# Mutating a minibinder against an ApaG domain

The target is an ApaG domain from Martelella. Its binding site combines beta strands, a short helical turn and the loops flanking that turn.

Target sequence: MLFCARTRDIEVKVEPLFQTDLSRPQDNCYVWSCSVEVINHGDRRICIVARHWHAADEFGLVRDFGDSATVIGQPVLDPGQHFQYRSAGPLKTPSGVMFGHCLMQMEDGELLEIALPGCSLDSPYAGHRMN

Starting binder, 87 residues: SYLYRIKVFDENGWYDIYIFETAEEAIAFIKNAVEQLEGSEITAEIKEEVEELLASIKENEGEEGEYVLRIEKEDGSITQFNIVIER

Nothing here is measured in a laboratory: every structure and every outcome is computed. Each step mutates the parent, the best design so far. Mutations always belong to the binder, and target residues are labelled as such.

## The pairing strand and its surroundings

The binder's second strand forms backbone hydrogen bonds with target R86 and A88. The first step, W14H/Y15H/D16Y, alters this strand. W14 rests against target F65 and A88 to P90, Y15 pairs with target A88, and D16 forms a salt bridge with target R51 and a hydrogen bond with target S87. With these mutations applied, binding is presumably reduced. The model cannot place the variant reliably. Losing both a large nonpolar surface and a charge pair is a plausible cause.

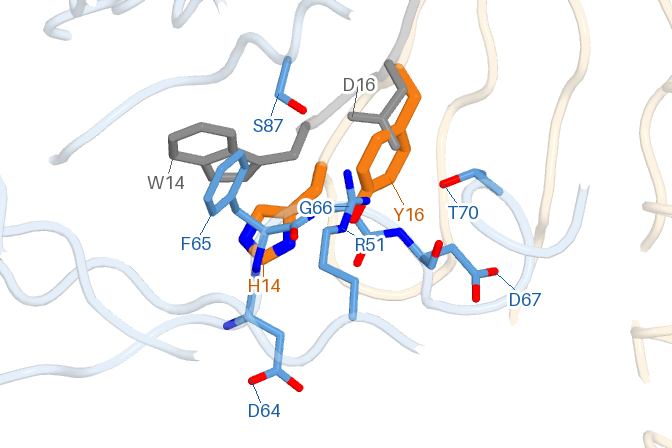
D16Y and W14H laid onto the parent's pose near target R51, F65 and S87, with old side chains gray, new ones orange and target residues blue. The close-ups each come from a single predicted structure, whose polar contacts are dashed; the text goes by what most predictions agree on, which may be fewer bonds.

D10E/D16W/F29K replaces the same aspartate, along with D10, which grazes target D64 to G66, and F29, which lies against target G73. This variant should bind less tightly than the parent. Again no dependable pose emerges, although tryptophan clearly cannot supply the negative charge that complements target R51.

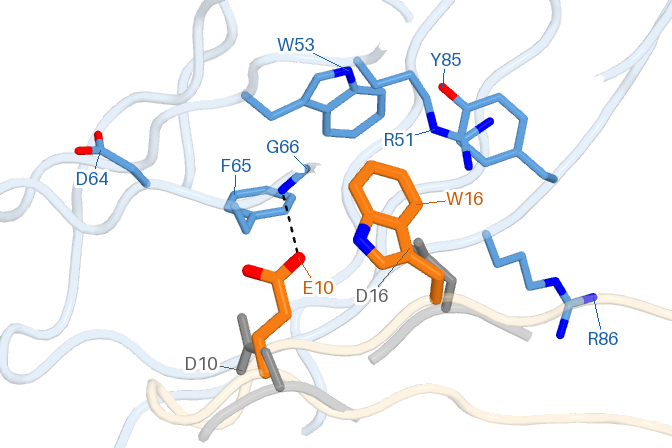
D16W and D10E with target R51, W53, F65 and Y85.

G13L/D16N/N32Q exchanges the salt-bridging aspartate for its amide. G13 only brushes target A88 to P90, and N32 brushes target G73. Swapped into the parent, these changes are predicted to impair binding. The pose is uncertain here too. Asparagine keeps the shape of aspartate, so charge may matter, but leucine could also strain the turn that glycine occupies.

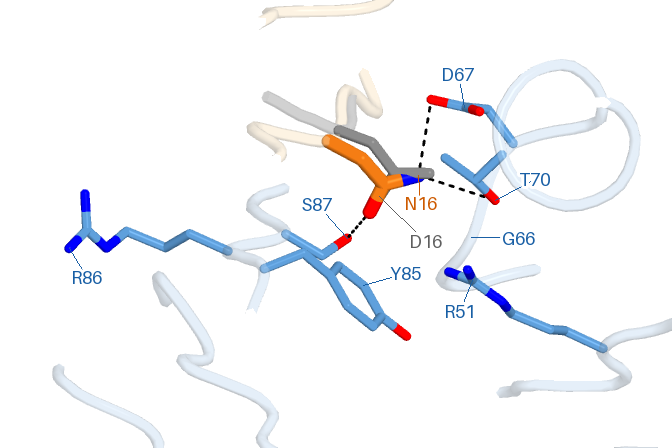
D16N with target R51, Y85 and S87.

## The hairpin and the first helix

D10M/N12F/Q36T changes residues at the fringe of the interface: D10 near target D64 to G66, N12 near target D64 and P90, and Q36 near target Q74. The binder bearing them is predicted to outperform the parent by a large margin and becomes the new parent. F12 settles against target R63 and F65, T36 meets target Q74, and W14 gains contact with target S87. M10 only skims target R51 and S87. Extra nonpolar surface may help, as may removing an acid near target D64.

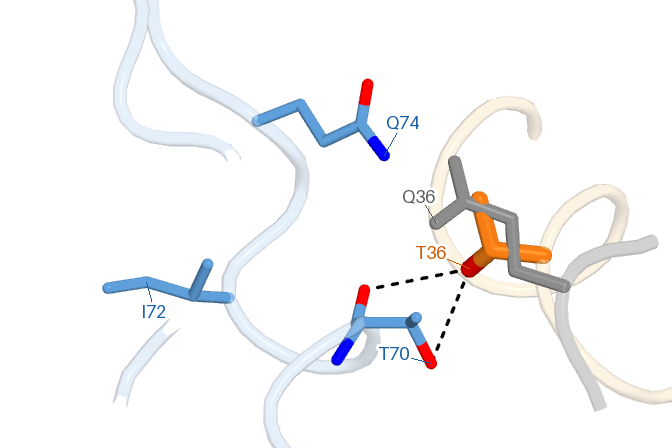
Q36T with target T70, I72 and Q74.

Y2I/M10D/Q80E restores the aspartate in place of that lightly engaged methionine, while Y2 and Q80 have no lasting target contact. With these mutations, the binder is expected to grip the target far worse. D10 sits loosely by target F65 and S68, and Y18 loses target I72 and F83. Position 10 is the likeliest cause, though the other mutations could act through the binder's fold.

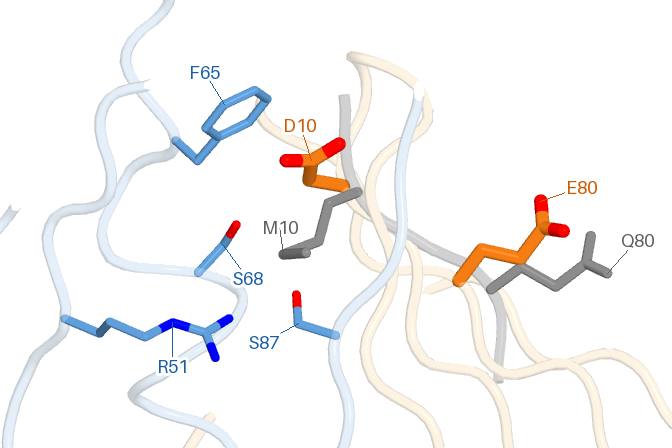
M10D and Q80E with target R51, F65, S68 and S87.

In E11K/F12L/N32W, the outgoing E11 grazes target F65, F12 lies against target R63 and F65, and N32 hydrogen-bonds to the backbone of target G73. Under these mutations, predicted binding is far worse. The binder shifts. L12 keeps only target R63, W32 touches target G73 without the hydrogen bond, and W14 and Y18 both lose contacts. A bulky tryptophan in place of a small polar group may push the helix out of position.

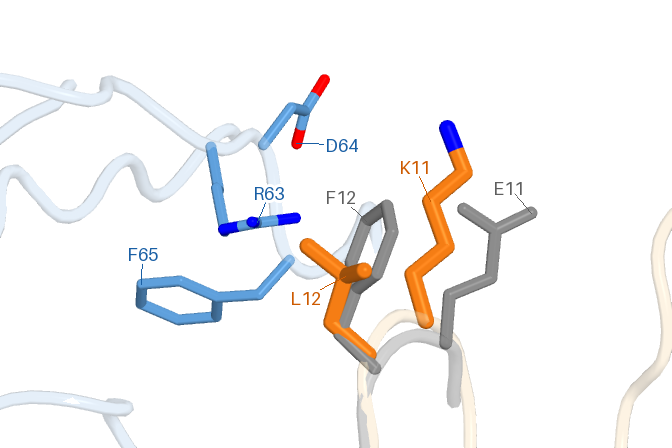
F12L and E11K with target R63, D64 and F65.

## Side chains along the hairpin

W14M acts on a single residue. The parent's tryptophan spans target W53, F65 and S87 to P90, and hydrogen-bonds to the backbone of target P90. With W14M applied, binding is presumably reduced. Methionine retains only target F65. Being hydrophobic is apparently not enough here: the broad indole ring covers the patch and offers a hydrogen-bond donor that methionine lacks.

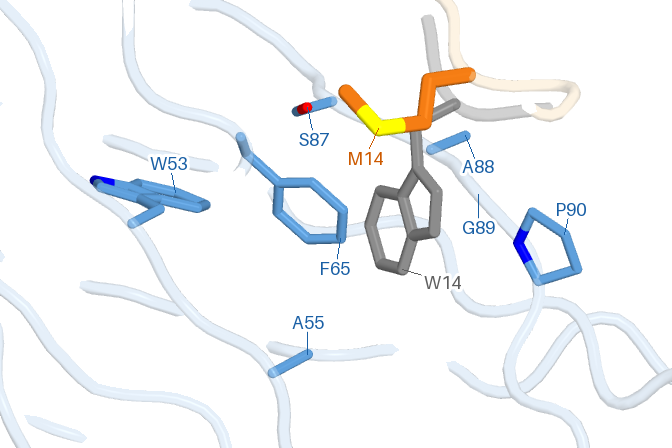
W14M with target W53, F65, A88 and P90.

E11A/Y18W/A33I enlarges Y18, which nestles against target I72, F83 and Y85, and A33, which just reaches target T70. It also trims E11 near target F65. The variant should bind less tightly than the parent. W18 keeps the tyrosine's partners, I33 lightly meets target T70 and G73, and W14 loses target S87. Crowding is possible, but the contacts offer no clear explanation.

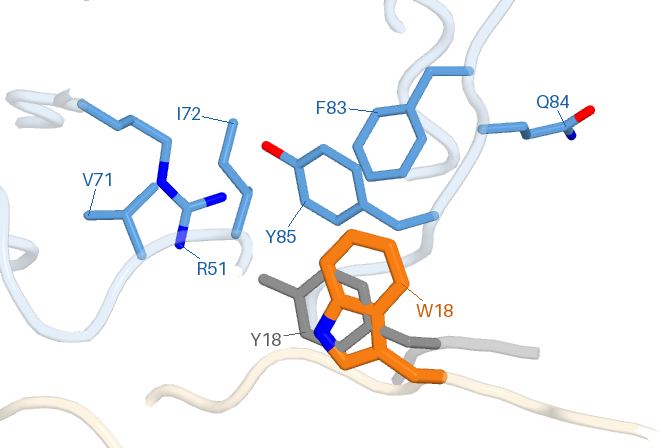
Y18W with target I72, F83 and Y85.

D16W now appears alone, replacing the residue that bonds to target R51 and S87. Swapped into the parent, it is predicted to impair binding severely. Tryptophan touches target R51, W53, D67, Y85 and S87, yet the salt bridge and hydrogen bond vanish, and both W14 and Y18 lose contacts. A wider footprint does not seem to repay the lost polar bonds, which fits the earlier variants lacking D16.

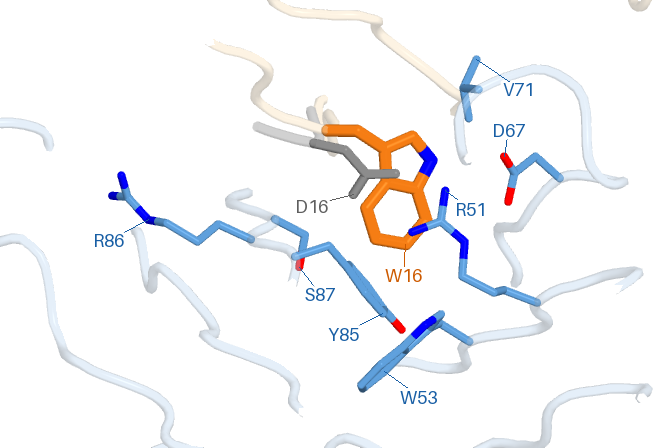
D16W with target R51, W53, D67, Y85 and S87.

E11A/F12N/T36Q trims E11 beside target F65 and reverts both F12, against target R63 and F65, and T36, against target Q74. The binder bearing these mutations is predicted to perform like the parent, which is retained. A11 makes no steady contact, N12 hydrogen-bonds to the backbone of target D64, and Q36 to that of target I72 and G73. Polar bonds may substitute for the lost packing. Since M10 remains, the result also points to D10M as the main source of the earlier gain, without isolating it.

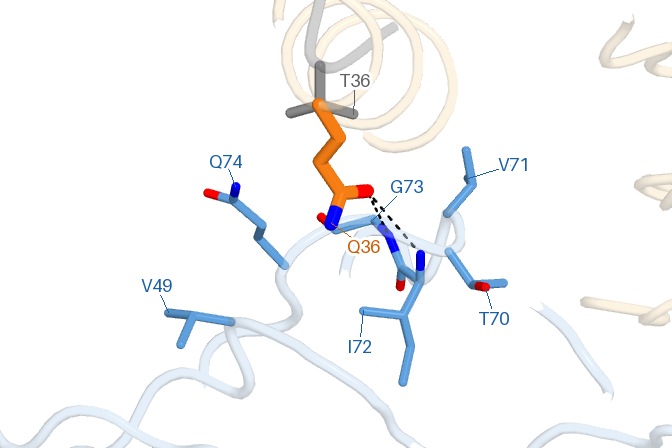
T36Q with target I72, G73 and Q74.

F12W/W14L/Y18I replaces three aromatic residues: F12 by target R63 and F65, W14 between target W53 and P90, and Y18 by target I72, F83 and Y85. With these mutations, the binder is expected to grip far worse. No trustworthy pose is found. Leucine probably covers the W14 patch poorly, as methionine does, and the other changes may add to the loss.

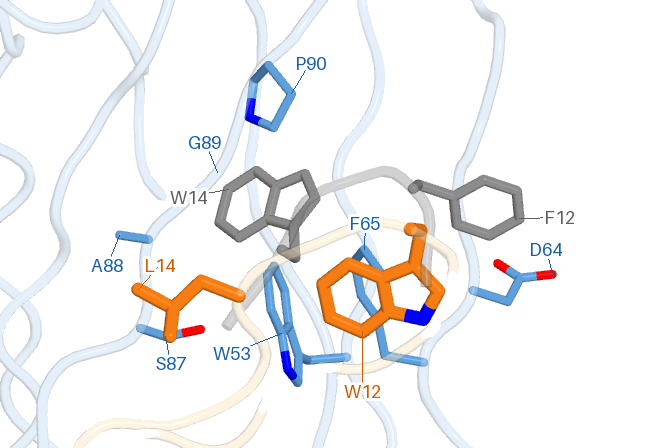
W14L and F12W laid onto the parent's pose near target W53, F65 and P90.

## The helix face and the strand beside it

A33S adds a hydroxyl to a helix residue in marginal contact with target T70. Under A33S, predicted binding is better, and the variant becomes the parent. The serine itself only grazes target V71 and G73, but T36 gains a hydrogen bond to target Q74 and L37 gains contact with target V71. The benefit seems indirect, perhaps from a small adjustment in how the helix sits.

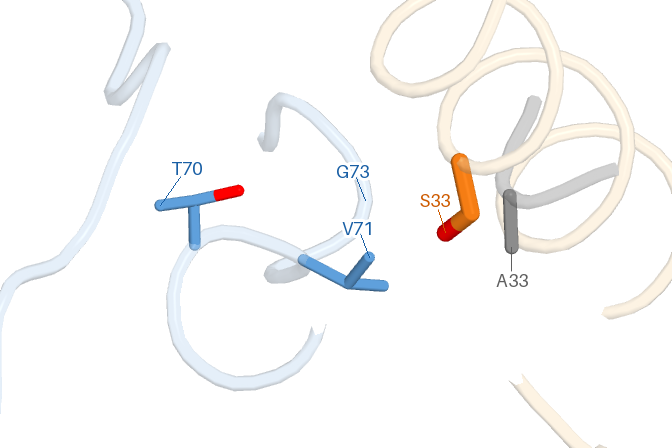
A33S with target T70, V71 and G73.

I17T/G39D/I46D alters I17, which meets target R86 through both backbone and side chain, and two helix residues with no persistent target contact. With these mutations applied, binding is presumably enhanced, and all three are carried forward. T17 keeps the backbone hydrogen bond but gives up the side-chain contact, while M10 gains target F65. These contacts do not readily explain the gain, and the aspartates may act through the binder's own structure or charge.

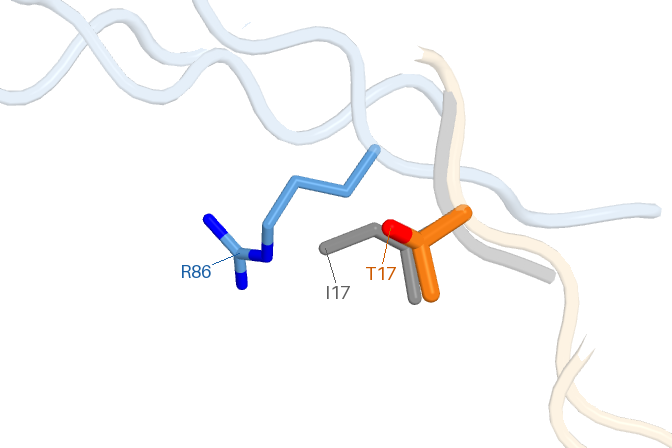
I17T with target R86.

Y18I/F29Y/K73R follows. Y18 hydrogen-bonds to the backbone of target V71 and lies against target I72, F83 and Y85. F29 covers target I72 and G73, and the binder's K73 forms a salt bridge with target D67. The variant should bind less tightly than the parent. I18 keeps only target F83 and Y85, and R73 loses the bridge. Y29 adds a hydrogen bond to the backbone of target I72 and a contact with target F83, apparently too little to compensate.

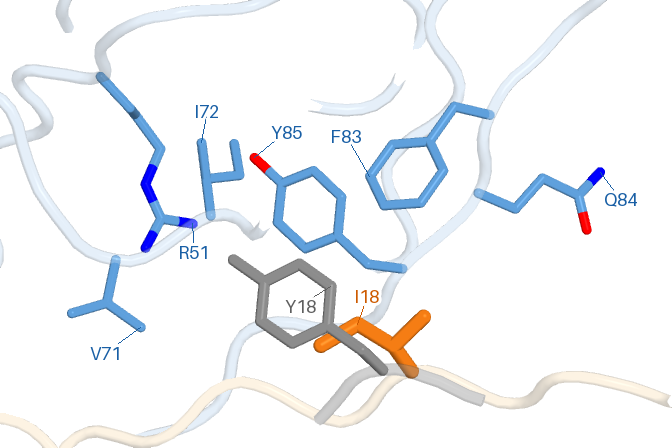
Y18I with target V71, I72, F83 and Y85.

T17R/T36L/L37Y replaces T17, paired with target R86; T36, which touches target T70 and hydrogen-bonds to target Q74; and L37, which rests on target D67 and V71. Swapped into the parent, these changes are predicted to impair binding. R17 keeps the strand pairing but brings a positive charge close to target R86. L36 cannot make the side-chain hydrogen bond, Y37 hardly reaches target V71, and the binder's K73 and T79 lose their polar bonds. Repulsion and a poorer helix fit may both contribute.

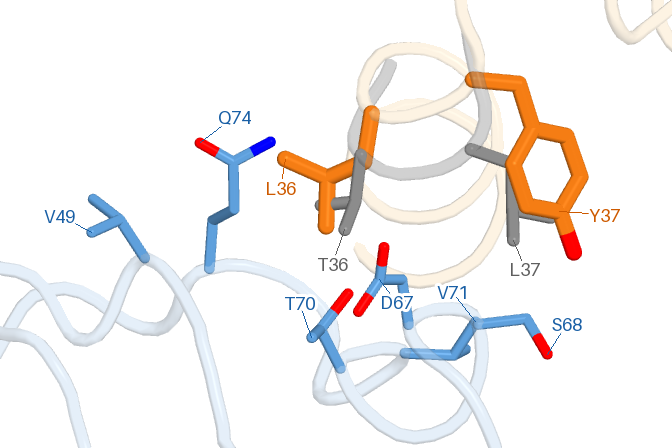
T36L and L37Y with target D67, T70, V71 and Q74.

Y18E/N32E/S33V changes Y18, set among target V71, I72, F83 and Y85; N32, hydrogen-bonded to target G73 and Q74; and S33, now against target V71. The binder bearing them is predicted to underperform the parent by a large margin. E18 only skims target Q84 and Y85, E32 disengages, and V33 grazes target T70. A carboxylate probably suits neither the hydrophobic patch nor the backbone contact that asparagine makes.

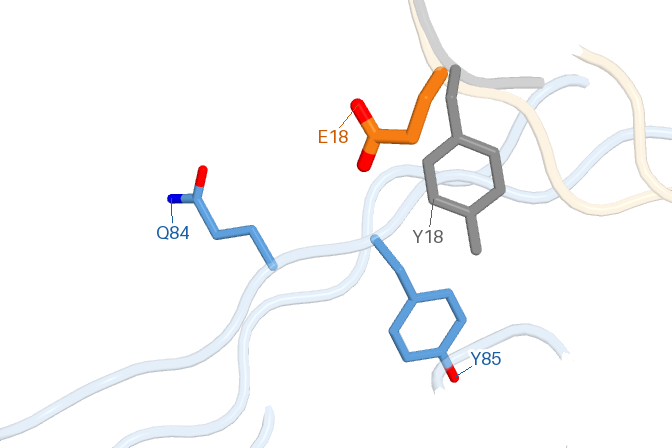
Y18E with target Q84 and Y85, the old binder laid onto the new pose.

M10I/Y15H/N32H replaces M10, which now lies against target W53, F65, S68 and A69; Y15, paired with target A88; and N32, bonded to target G73 and Q74. With these mutations, the binder is expected to grip about the same, so the parent stays. I10 keeps all those partners except target W53, H15 preserves the backbone pairing, and H32 reproduces the asparagine's contacts. Each replacement seems to retain the chemistry its position needs.

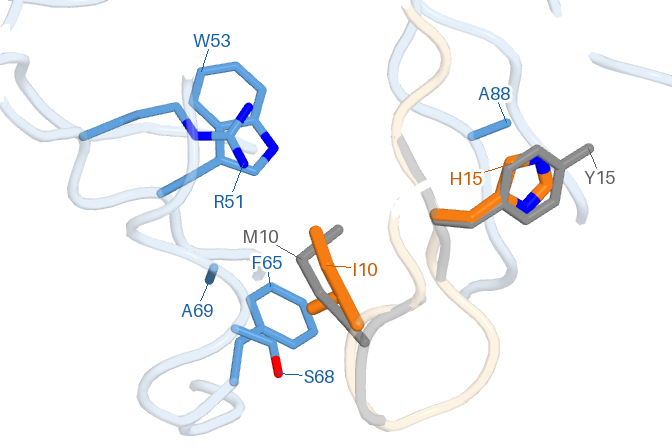
M10I and Y15H with target W53, F65, S68, A69 and A88.

## What the target asks of a binder

The best design carries D10M/N12F/I17T/A33S/Q36T/G39D/I46D and is predicted to bind far better than the starting binder, with a confidently modelled interface.

Final sequence: SYLYRIKVFMEFGWYDTYIFETAEEAIAFIKNSVETLEDSEITAEDKEEVEELLASIKENEGEEGEYVLRIEKEDGSITQFNIVIER

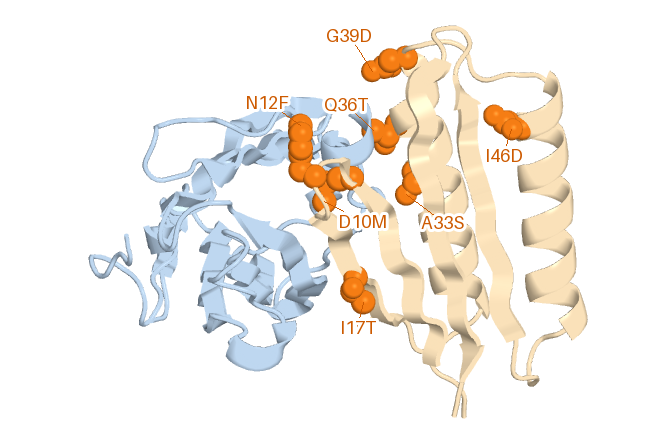
The final complex, with the target pale blue, the binder pale orange and the side chains that differ from the start as orange spheres.

The predictions favor a strand that pairs with target R86 and A88 while presenting W14 to the patch around target F65 and P90, and D16 to target R51 and S87. Single mutations support both residues. Evidence from combined mutations favors tyrosine at 18, against target I72, F83 and Y85, and a nonpolar side chain at 10, near target F65. Positions 12 and 15 appear more tolerant.

On the helix, the predictions favor serine at 33 and hydrogen-bonding side chains facing the target's I72 to Q74 loop: asparagine or histidine at 32, and threonine or glutamine at 36. The binder's L37 and K73, both meeting target D67, also seem worth keeping.

They disfavor replacing the charge at 16 with bulk or shrinking the ring at 14. Less certainly, they argue against acids at 10, 18 or 32, a positive charge facing target R86, and larger side chains at 33 or 37.